# Side-chain changes in a minibinder against an N-acetyltransferase

The target, an N-acetyltransferase from Flavobacteriaceae: MKVSVEKNLERRRYETEVNGYTAFIEYIKAKNAIYLTHTEVPVQLEGHGVGTAMVKEVLNRLKEEGDKVAPLCPFVAAFIKKNREWVPMVADGYNVG

The starting design, a 90-residue minibinder: DRRRRLLRRAFREYRRFILGFDNVDVTKFRIGDDDGGVYGRMTWRLRDGTEVRLRLRFEDDERVELTITVEDDDGEIFTTTSTVPASAFQ

A model of the two together, with the target as the first chain:
Amino acid sequence: MKVSVEKNLERRRYETEVNGYTAFIEYIKAKNAIYLTHTEVPVQLEGHGVGTAMVKEVLNRLKEEGDKVAPLCPFVAAFIKKNREWVPMVADGYNVG
Amino acid sequence: DRRRRLLRRAFREYRRFILGFDNVDVTKFRIGDDDGGVYGRMTWRLRDGTEVRLRLRFEDDERVELTITVEDDDGEIFTTTSTVPASAFQ
Repeated sequence: MKVSVEKNLERRRYETEVNGYTAFIEYIKAKNAIYLTHTEVPVQLEGHGVGTAMVKEVLNRLKEEGDKVAPLCPFVAAFIKKNREWVPMVADGYNVG
Repeated sequence: DRRRRLLRRAFREYRRFILGFDNVDVTKFRIGDDDGGVYGRMTWRLRDGTEVRLRLRFEDDERVELTITVEDDDGEIFTTTSTVPASAFQ
């Protein structure tokens, strides 16, 4: 599944809108990493892979921009743990296991 | 003491998650209750001097305020705050 992700600078989050519902990943841009701090997928979008698709698109964008990620959100960390090709993007010391 | 039980459960999961990081030098955790209500706070420090603080505070039985603060070694502070359903921690 693919989703269109928008970066909302005012709210400091990546968003995707599907069927009128918004899922998002909040971030903090710090000196040495982009901290992904909170992920929300509305219950109306559960079971459709929206959360996973959104994480993948966000990580692609961060990779293209040369950013490292600190996955403080357990959802993102679990995604990276399961999908090891993204491990090189993890900021030093934020080992997902 | 439902709110405190949910906080202990949530922070047990967060602590287990954070202890998987290679750079954690100090982990502090406390549960408190003040004029703003029942809250839990966890703090850890990275080897580069960065400090990260996570706070969960009940707004009511259904809503929890999630605050994450990153303070770098120069003292610059970055904060994000959101509201999360309490059911996310059950």

The site combined a sheet surface with neighboring loops and a helix. Binder strands 4 and 5 covered target I28, A30, Y35, T37 and H38, while binder D73 and D74 formed salt bridges with target K31. The binder's first helix, the following loop and strand 2 met target L72, C73, P74, A77, G93 and Y94.

All structures, and all judgments of whether a change strengthened, weakened or preserved binding, came from computation rather than measurement. Each mutant was compared with the parent, the best design up to that point, and its changes were kept only if it was predicted to bind better. Below, target residues are labeled as such, and all others belong to the binder.

## 1. D72W

D72, in strand 4, only grazed target K31. Against the parent, the D72W mutant lost heavily on predicted affinity. No reliable complex was modeled. Tryptophan removed a negative charge near a lysine and added a bulky ring, either of which could have been costly.

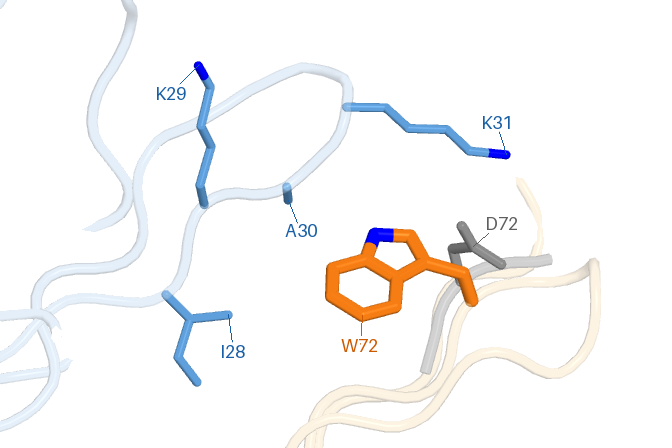
D72W near target I28, K29, A30 and K31, with the old side chain in gray, the new one in orange and target residues in blue. Here and below, any dashes link polar atoms that lie close in one sampled model; the text goes by what most predictions agree on, which may be fewer bonds.

## 2. V52A

V52, in strand 3, lay at the edge of contact with target Y35, L72 and Y94. The V52A mutant behaved in the calculations as a severely compromised binder. Its position on the target became uncertain. Valine may have filled space between these hydrophobic side chains, or supported its own strand, in a way that alanine could not.

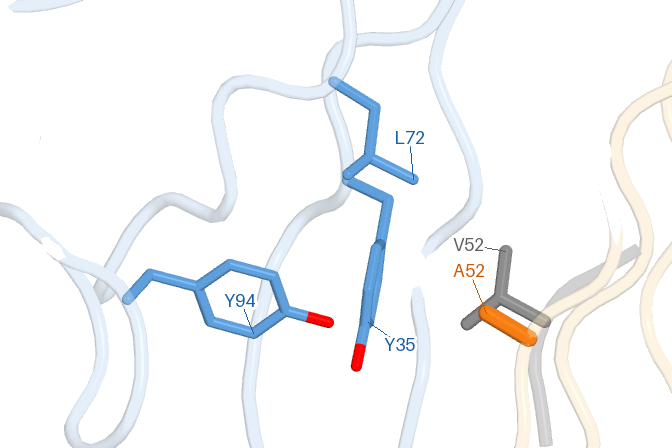
V52A with target Y35, L72 and Y94.

## 3. V52L

The same valine, lightly touching target Y35, L72 and Y94, was replaced by leucine. With V52L made, the binder was expected to grip about as tightly as the parent. L52 and I68 both settled against target L72, and S82 replaced L66 against target H38. Position 52 apparently needed some hydrophobic bulk, but an extra carbon brought no net benefit.

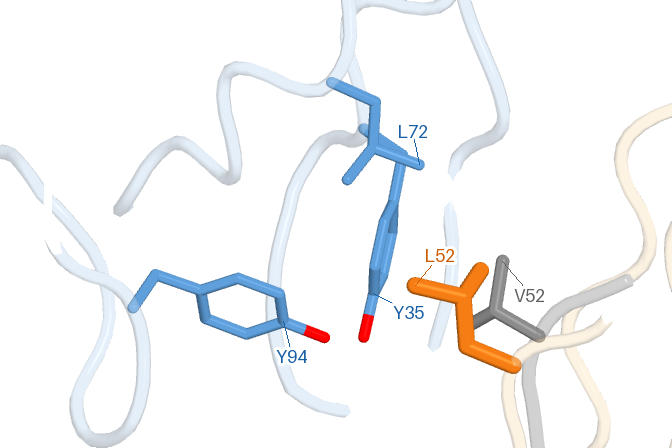
V52L beside target Y35, L72 and Y94.

## 4. F21L and I68R

F21, in a loop, rested on target L72 and Y94, and I68, in strand 4, on target T37. The prediction for F21L with I68R was greatly reduced binding. The mutant could not be placed with confidence. Burying arginine's charge was a plausible cause, although the lost aromatic ring could also have contributed.

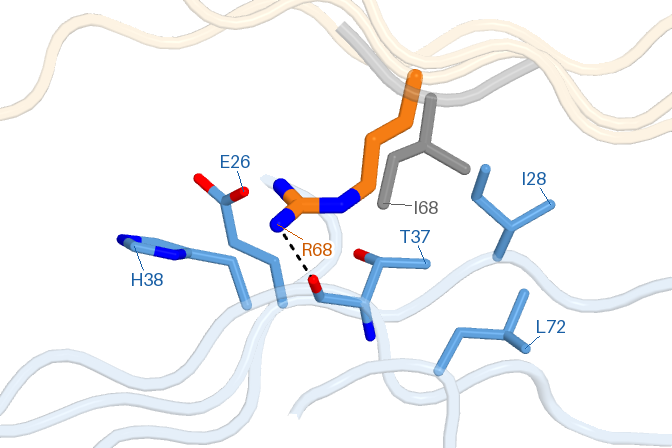
I68R among target E26, I28, T37, H38 and L72.

## 5. L66I and D73A

L66, in strand 4, lay against target H38, and D73, in a loop, formed a salt bridge with target K31. Assessed against the target, the mutant showed essentially no change in predicted affinity. I66 only brushed the histidine, A73 made no lasting contact, and Y14 gained a hydrogen bond to the backbone of target L72. The salt bridge seemed dispensable, perhaps because D74 still paired with the lysine.

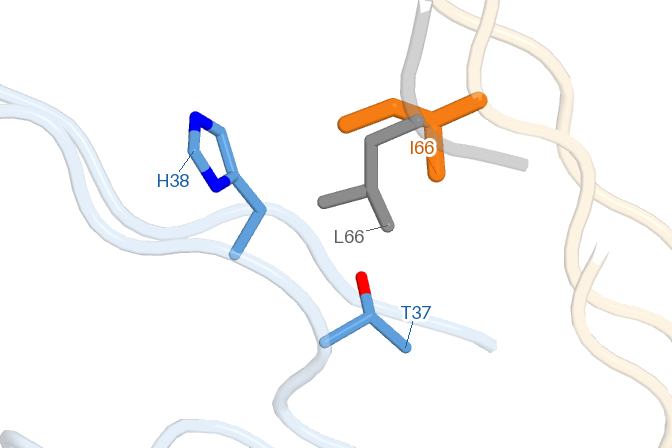
L66I with target T37 and H38.

## 6. D48E and V70K

D48, in a loop, skimmed target N32, while V70, in strand 4, sat against target I28 and Y35. The double mutant fell far behind the parent in predicted affinity. No dependable binding arrangement emerged. Lysine on a hydrophobic patch near target K31 seemed more disruptive than a slightly longer acid, but the changes were not separated.

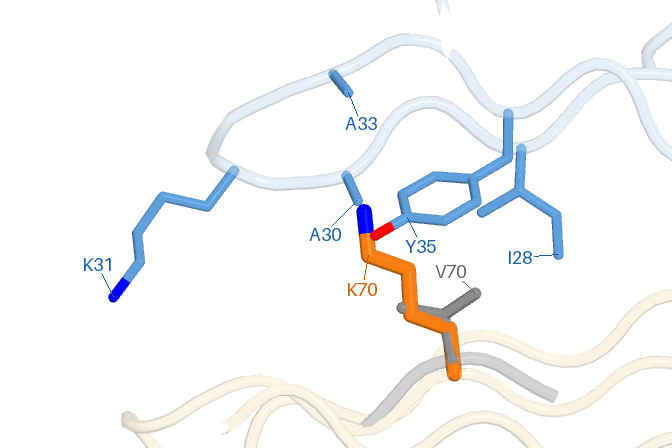
V70K, with the mutant laid onto the parent's pose, near target I28, A30, K31, A33 and Y35.

## 7. L46F and I68E

L46, in strand 2, contacted target Y94, and I68 contacted target T37. The mutant carrying L46F and I68E was modeled as a compromised binder. Its placement was unresolved. Glutamate would probably have had to shed water to occupy isoleucine's place, and phenylalanine may have added crowding.

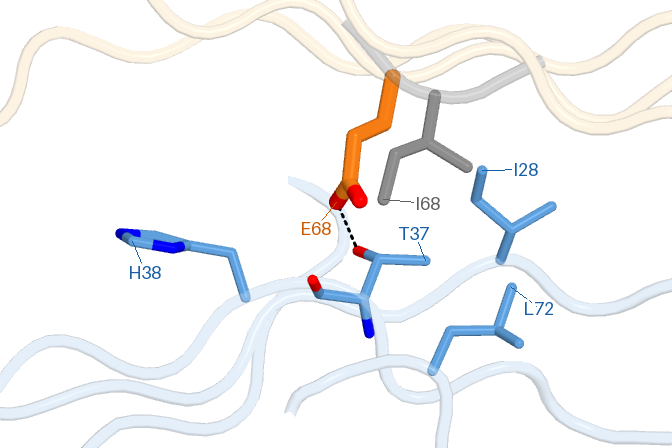
I68E with target I28, T37, H38 and L72.

## 8. D48Y and T80Y

D48 made marginal contact with target N32, and T80, in strand 5, leaned on target I28 and T37. Once both became tyrosine, the binder was expected to grip more loosely than the parent.

Y48 found no steady partner. Y80 hydrogen-bonded to target E26 and lay against it and target I28, leaving target T37. I18 and I68 reached target L72, but F17 lost that residue, F21 lost target Y94 and L66 lost target H38. The new hydrogen bond apparently did not pay for this rearrangement.

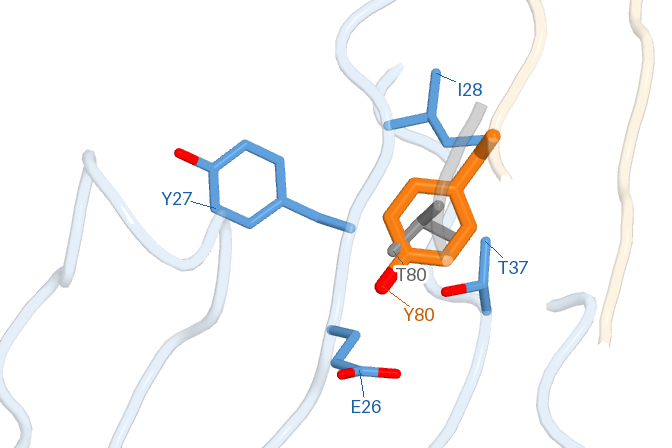
T80Y beside target E26, Y27, I28 and T37.

## 9. Y14L and I68V

Y14, in helix 1, rested against target P74, and I68 against target T37. Together, Y14L and I68V were predicted to reduce binding. No trustworthy complex was obtained. Aromatic rings often stack favorably on proline, so leucine may have been a poor substitute, but this mutant alone could not distinguish the two changes.

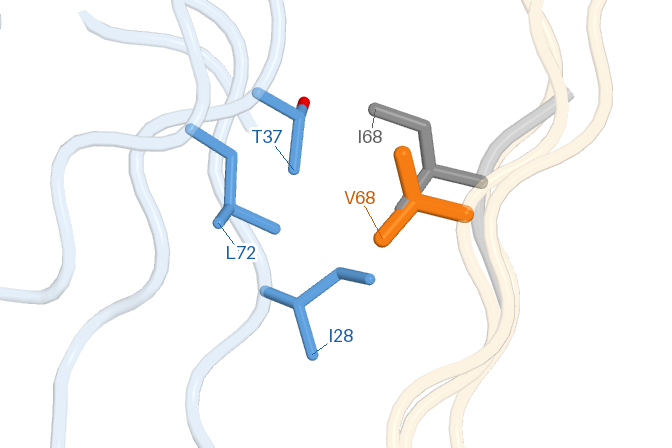
I68V with target I28, T37 and L72.

## 10. F21L and I68Y

F21 touched target L72 and Y94, and I68 touched target T37. This pair of changes gave a computed loss in affinity.

Y68 covered target T37 and L72 and hydrogen-bonded to the latter's backbone, while L21 merely grazed target N95. I18 reached target L72, V24 reached target G93, and W44 hydrogen-bonded to target Y94. However, F17 left target L72 and L66 left target H38. The lost phenylalanine contacts may have outweighed the additions.

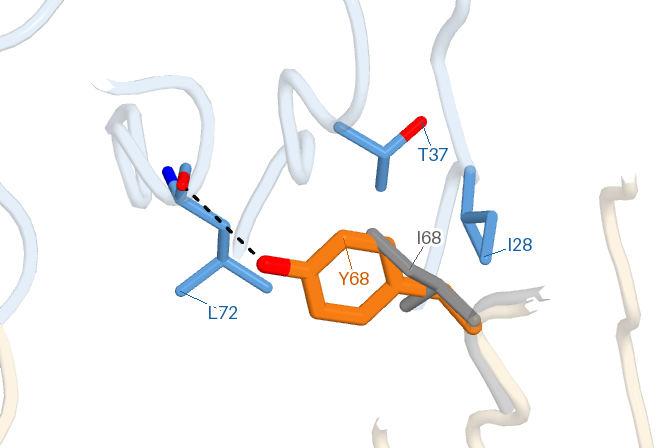
I68Y near target I28, T37 and L72.

## 11. N23V and T50I

N23, in a loop, lay against target G93 and shared a backbone hydrogen bond with it. T50, in strand 3, just reached target Y35. Against the parent, the mutant lost on predicted affinity. Its binding mode was uncertain. Asparagine adopts loop conformations that branched valine resists, so the backbone pairing may have suffered, though T50I could also have been responsible.

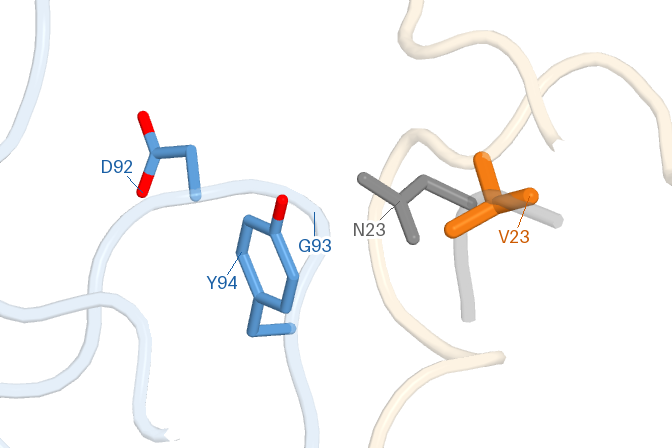
N23V with target D92, G93 and Y94.

## 12. I68Y and V70F

These strand 4 neighbors lay side by side, I68 on target T37 and V70 on target I28 and Y35. The doubly aromatic mutant behaved computationally as a weaker binder. It had no well-defined position on the target. Two large rings probably exceeded the room available between the sheets.

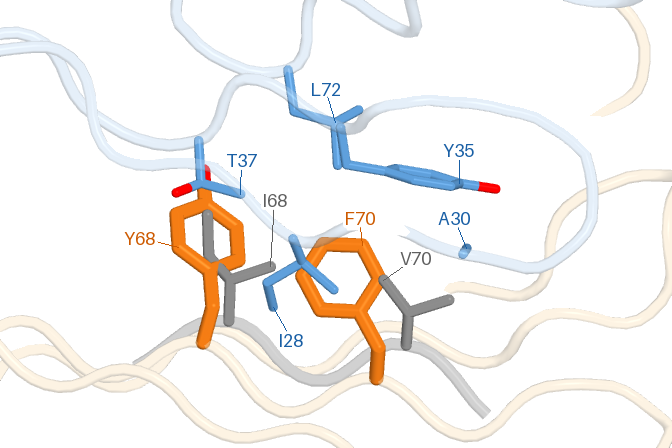
V70F and I68Y facing target I28, A30, Y35, T37 and L72.

## 13. L46F and V52I

L46 rested on target Y94, and V52 lightly met target Y35, L72 and Y94. With L46F and V52I in place, the predicted grip was looser than the parent's. F46 kept the tyrosine contact, I52 engaged all of valine's neighbors more fully, and F21 gained target G93. L66 left target H38, but that had been tolerated in mutants 3 and 5. The contacts did not explain the decline.

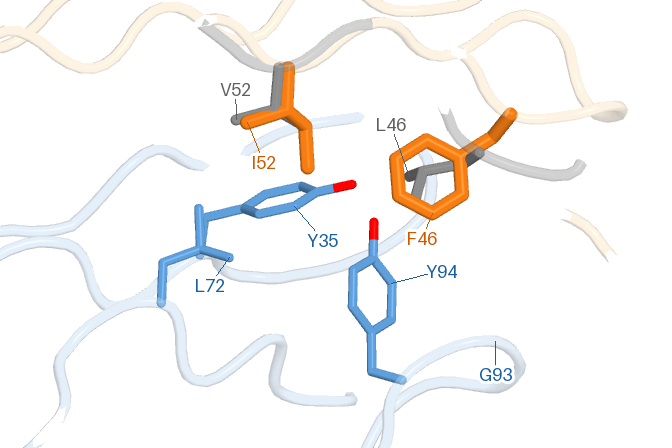
V52I and L46F with target Y35, L72, G93 and Y94.

## 14. W44V and S82L

W44, in strand 2, lay against target L72, and S82, in strand 5, hydrogen-bonded to target E26. The calculation indicated that W44V with S82L reduced binding. No convincing complex was found. Valine removed a broad hydrophobic surface and leucine removed a hydroxyl beside an acid, and either loss could have mattered.

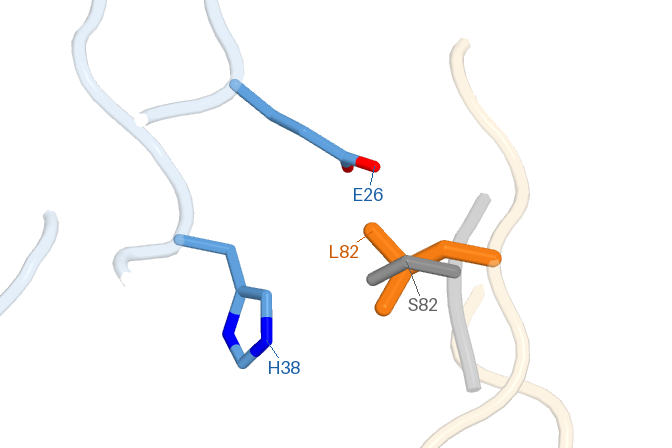
S82L beside target E26 and H38.

## 15. I68K

I68, which contacted target T37, was changed alone to lysine. The mutant showed a loss in predicted affinity. It could not be positioned reliably. Together with the arginine and glutamate mutants, this suggested that a long, charged side chain did not suit the largely nonpolar surroundings.

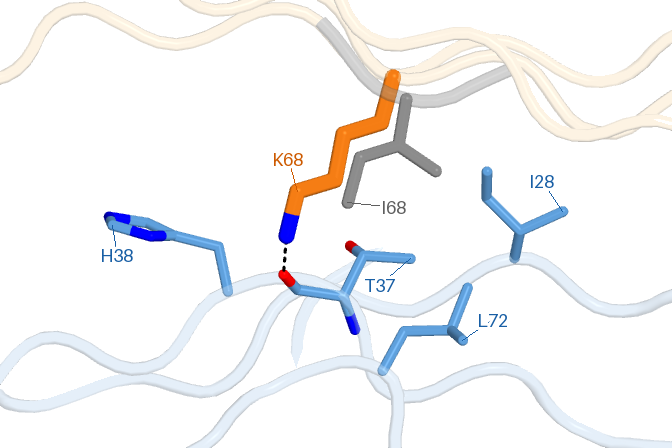
I68K among target I28, T37, H38 and L72.

## 16. I68V

The isoleucine against target T37 was shortened by one carbon. Against the parent, I68V won on predicted affinity, and it became the new parent. V68 touched both target I28 and T37, although T80 lost target T37. A compact, branched side chain probably let the sheets fit together better. This result also pointed to Y14L as the likely liability in mutant 9.

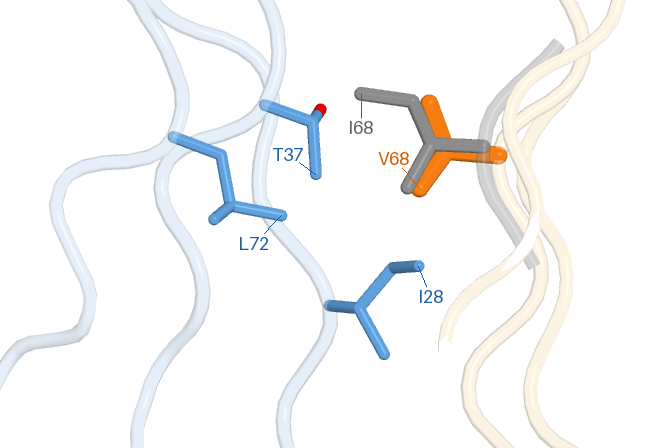
I68V facing target I28, T37 and L72.

## 17. L19N and T83R

Neither L19, in the loop after helix 1, nor T83, in strand 5, had a persistent target contact. The double mutant was modeled as an improved binder, and both changes were carried forward.

N19 and R16 formed hydrogen bonds to target N95 involving backbone atoms, F17 paired with that residue backbone to backbone, and I18 met target Y94. R83 only brushed target H38, while L66 lost that histidine and F78 lost target K29. Asparagine may have helped the loop align with the target's C-terminal segment, but neither change was tested alone.

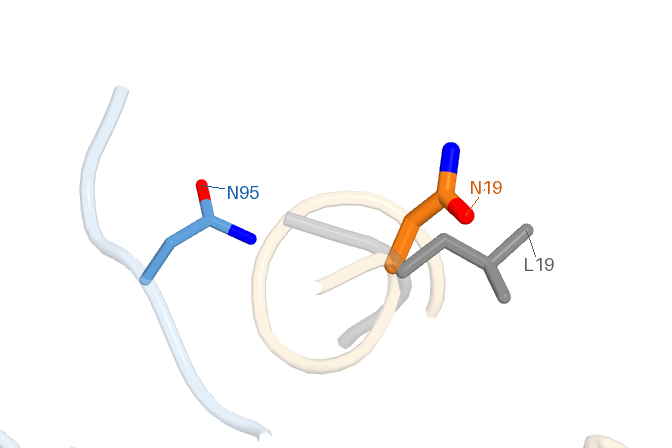
L19N near target N95, with the old binder laid onto the new pose.

## 18. R16S and F17M

In helix 1, R16 made a backbone hydrogen bond to target N95. F17 also bonded to that residue and lay against target L72, P74 and A77. Once R16S and F17M were made, the binder was expected to grip more tightly, and this mutant became the parent.

The bonds to target N95 persisted. M17 kept target L72 and P74 but not A77, and D48 gained a hydrogen bond to target N32. Smaller or more flexible side chains may have eased the backbone pairing, though their separate contributions were unknown.

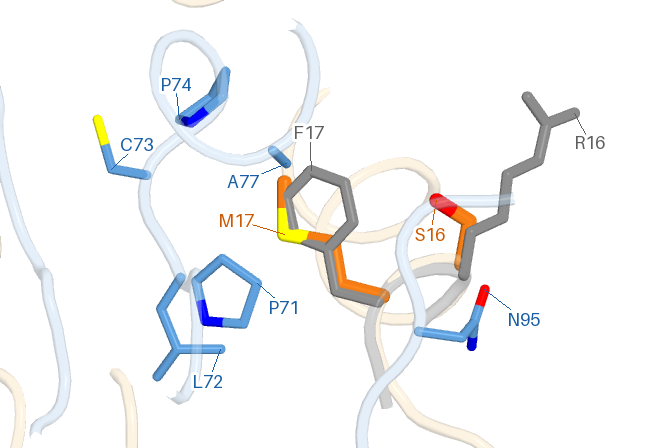
F17M and R16S with target P71, L72, C73, P74, A77 and N95.

## 19. L46Y and F78Y

L46 contacted target Y94, and F78, in strand 5, covered target I28 and A30. Introducing both tyrosines produced a large computed loss in affinity.

Both positions kept their partners, and Y78 added target K29. Y14 gained target P74, M17 gained target A77 and F21 gained target Y94. However, S16 and M17 lost their backbone bonds to target N95, and N19 lost one to target G93. Added side-chain contact apparently could not replace the backbone pairing.

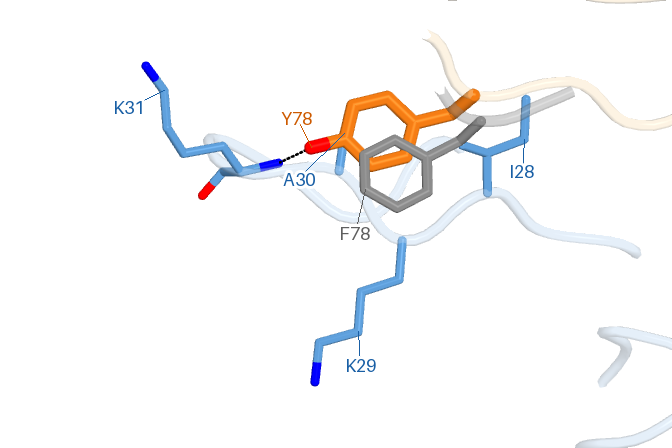
F78Y beside target I28, K29, A30 and K31.

## The resulting design

The best design was mutant 18, carrying R16S, F17M, L19N, I68V and T83R. It was predicted to bind far better than the starting design, with a confidently modeled interface.

Its sequence: DRRRRLLRRAFREYRSMINGFDNVDVTKFRIGDDDGGVYGRMTWRLRDGTEVRLRLRFEDDERVELTVTVEDDDGEIFTTTSRVPASAFQ

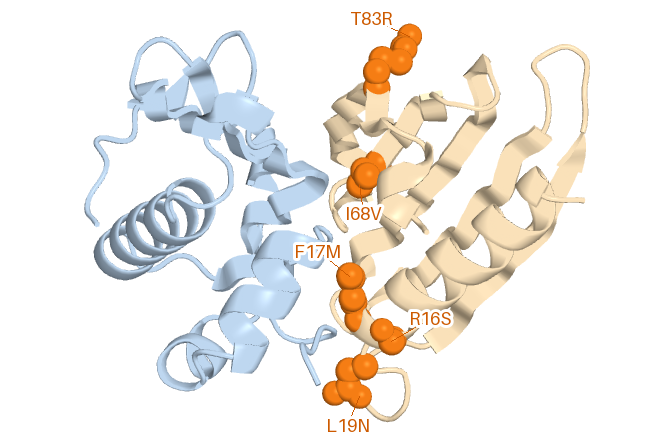
The final complex, with the target in pale blue, the binder in pale orange and side chains that differ from the start as orange spheres.

## What the predictions favored

On the target's sheet, the predictions favored compact, uncharged side chains: V68, V70 and T80 over target I28, Y35 and T37, with F78 against target I28 and A30. Position 52 accepted valine or leucine, but not alanine. Around this patch, S82 offered a hydroxyl to target E26, V84 met target H38, T79 made a backbone bond to target R12, and aspartates faced target K31, although D73 appeared expendable.

Target L72, P74 and Y94 favored hydrophobic partners, supplied by M17, I18, W44 and L46. Beside them, the better designs aligned residues 16 to 19 for backbone hydrogen bonds with target G93 and N95.

The predictions argued against charged or aromatic residues at 68 and 70, aromatic residues at 46, and tryptophan at 72, although much of that evidence came from paired changes. Extra contacts were no guarantee of improvement, especially when they came at the expense of the backbone pairing.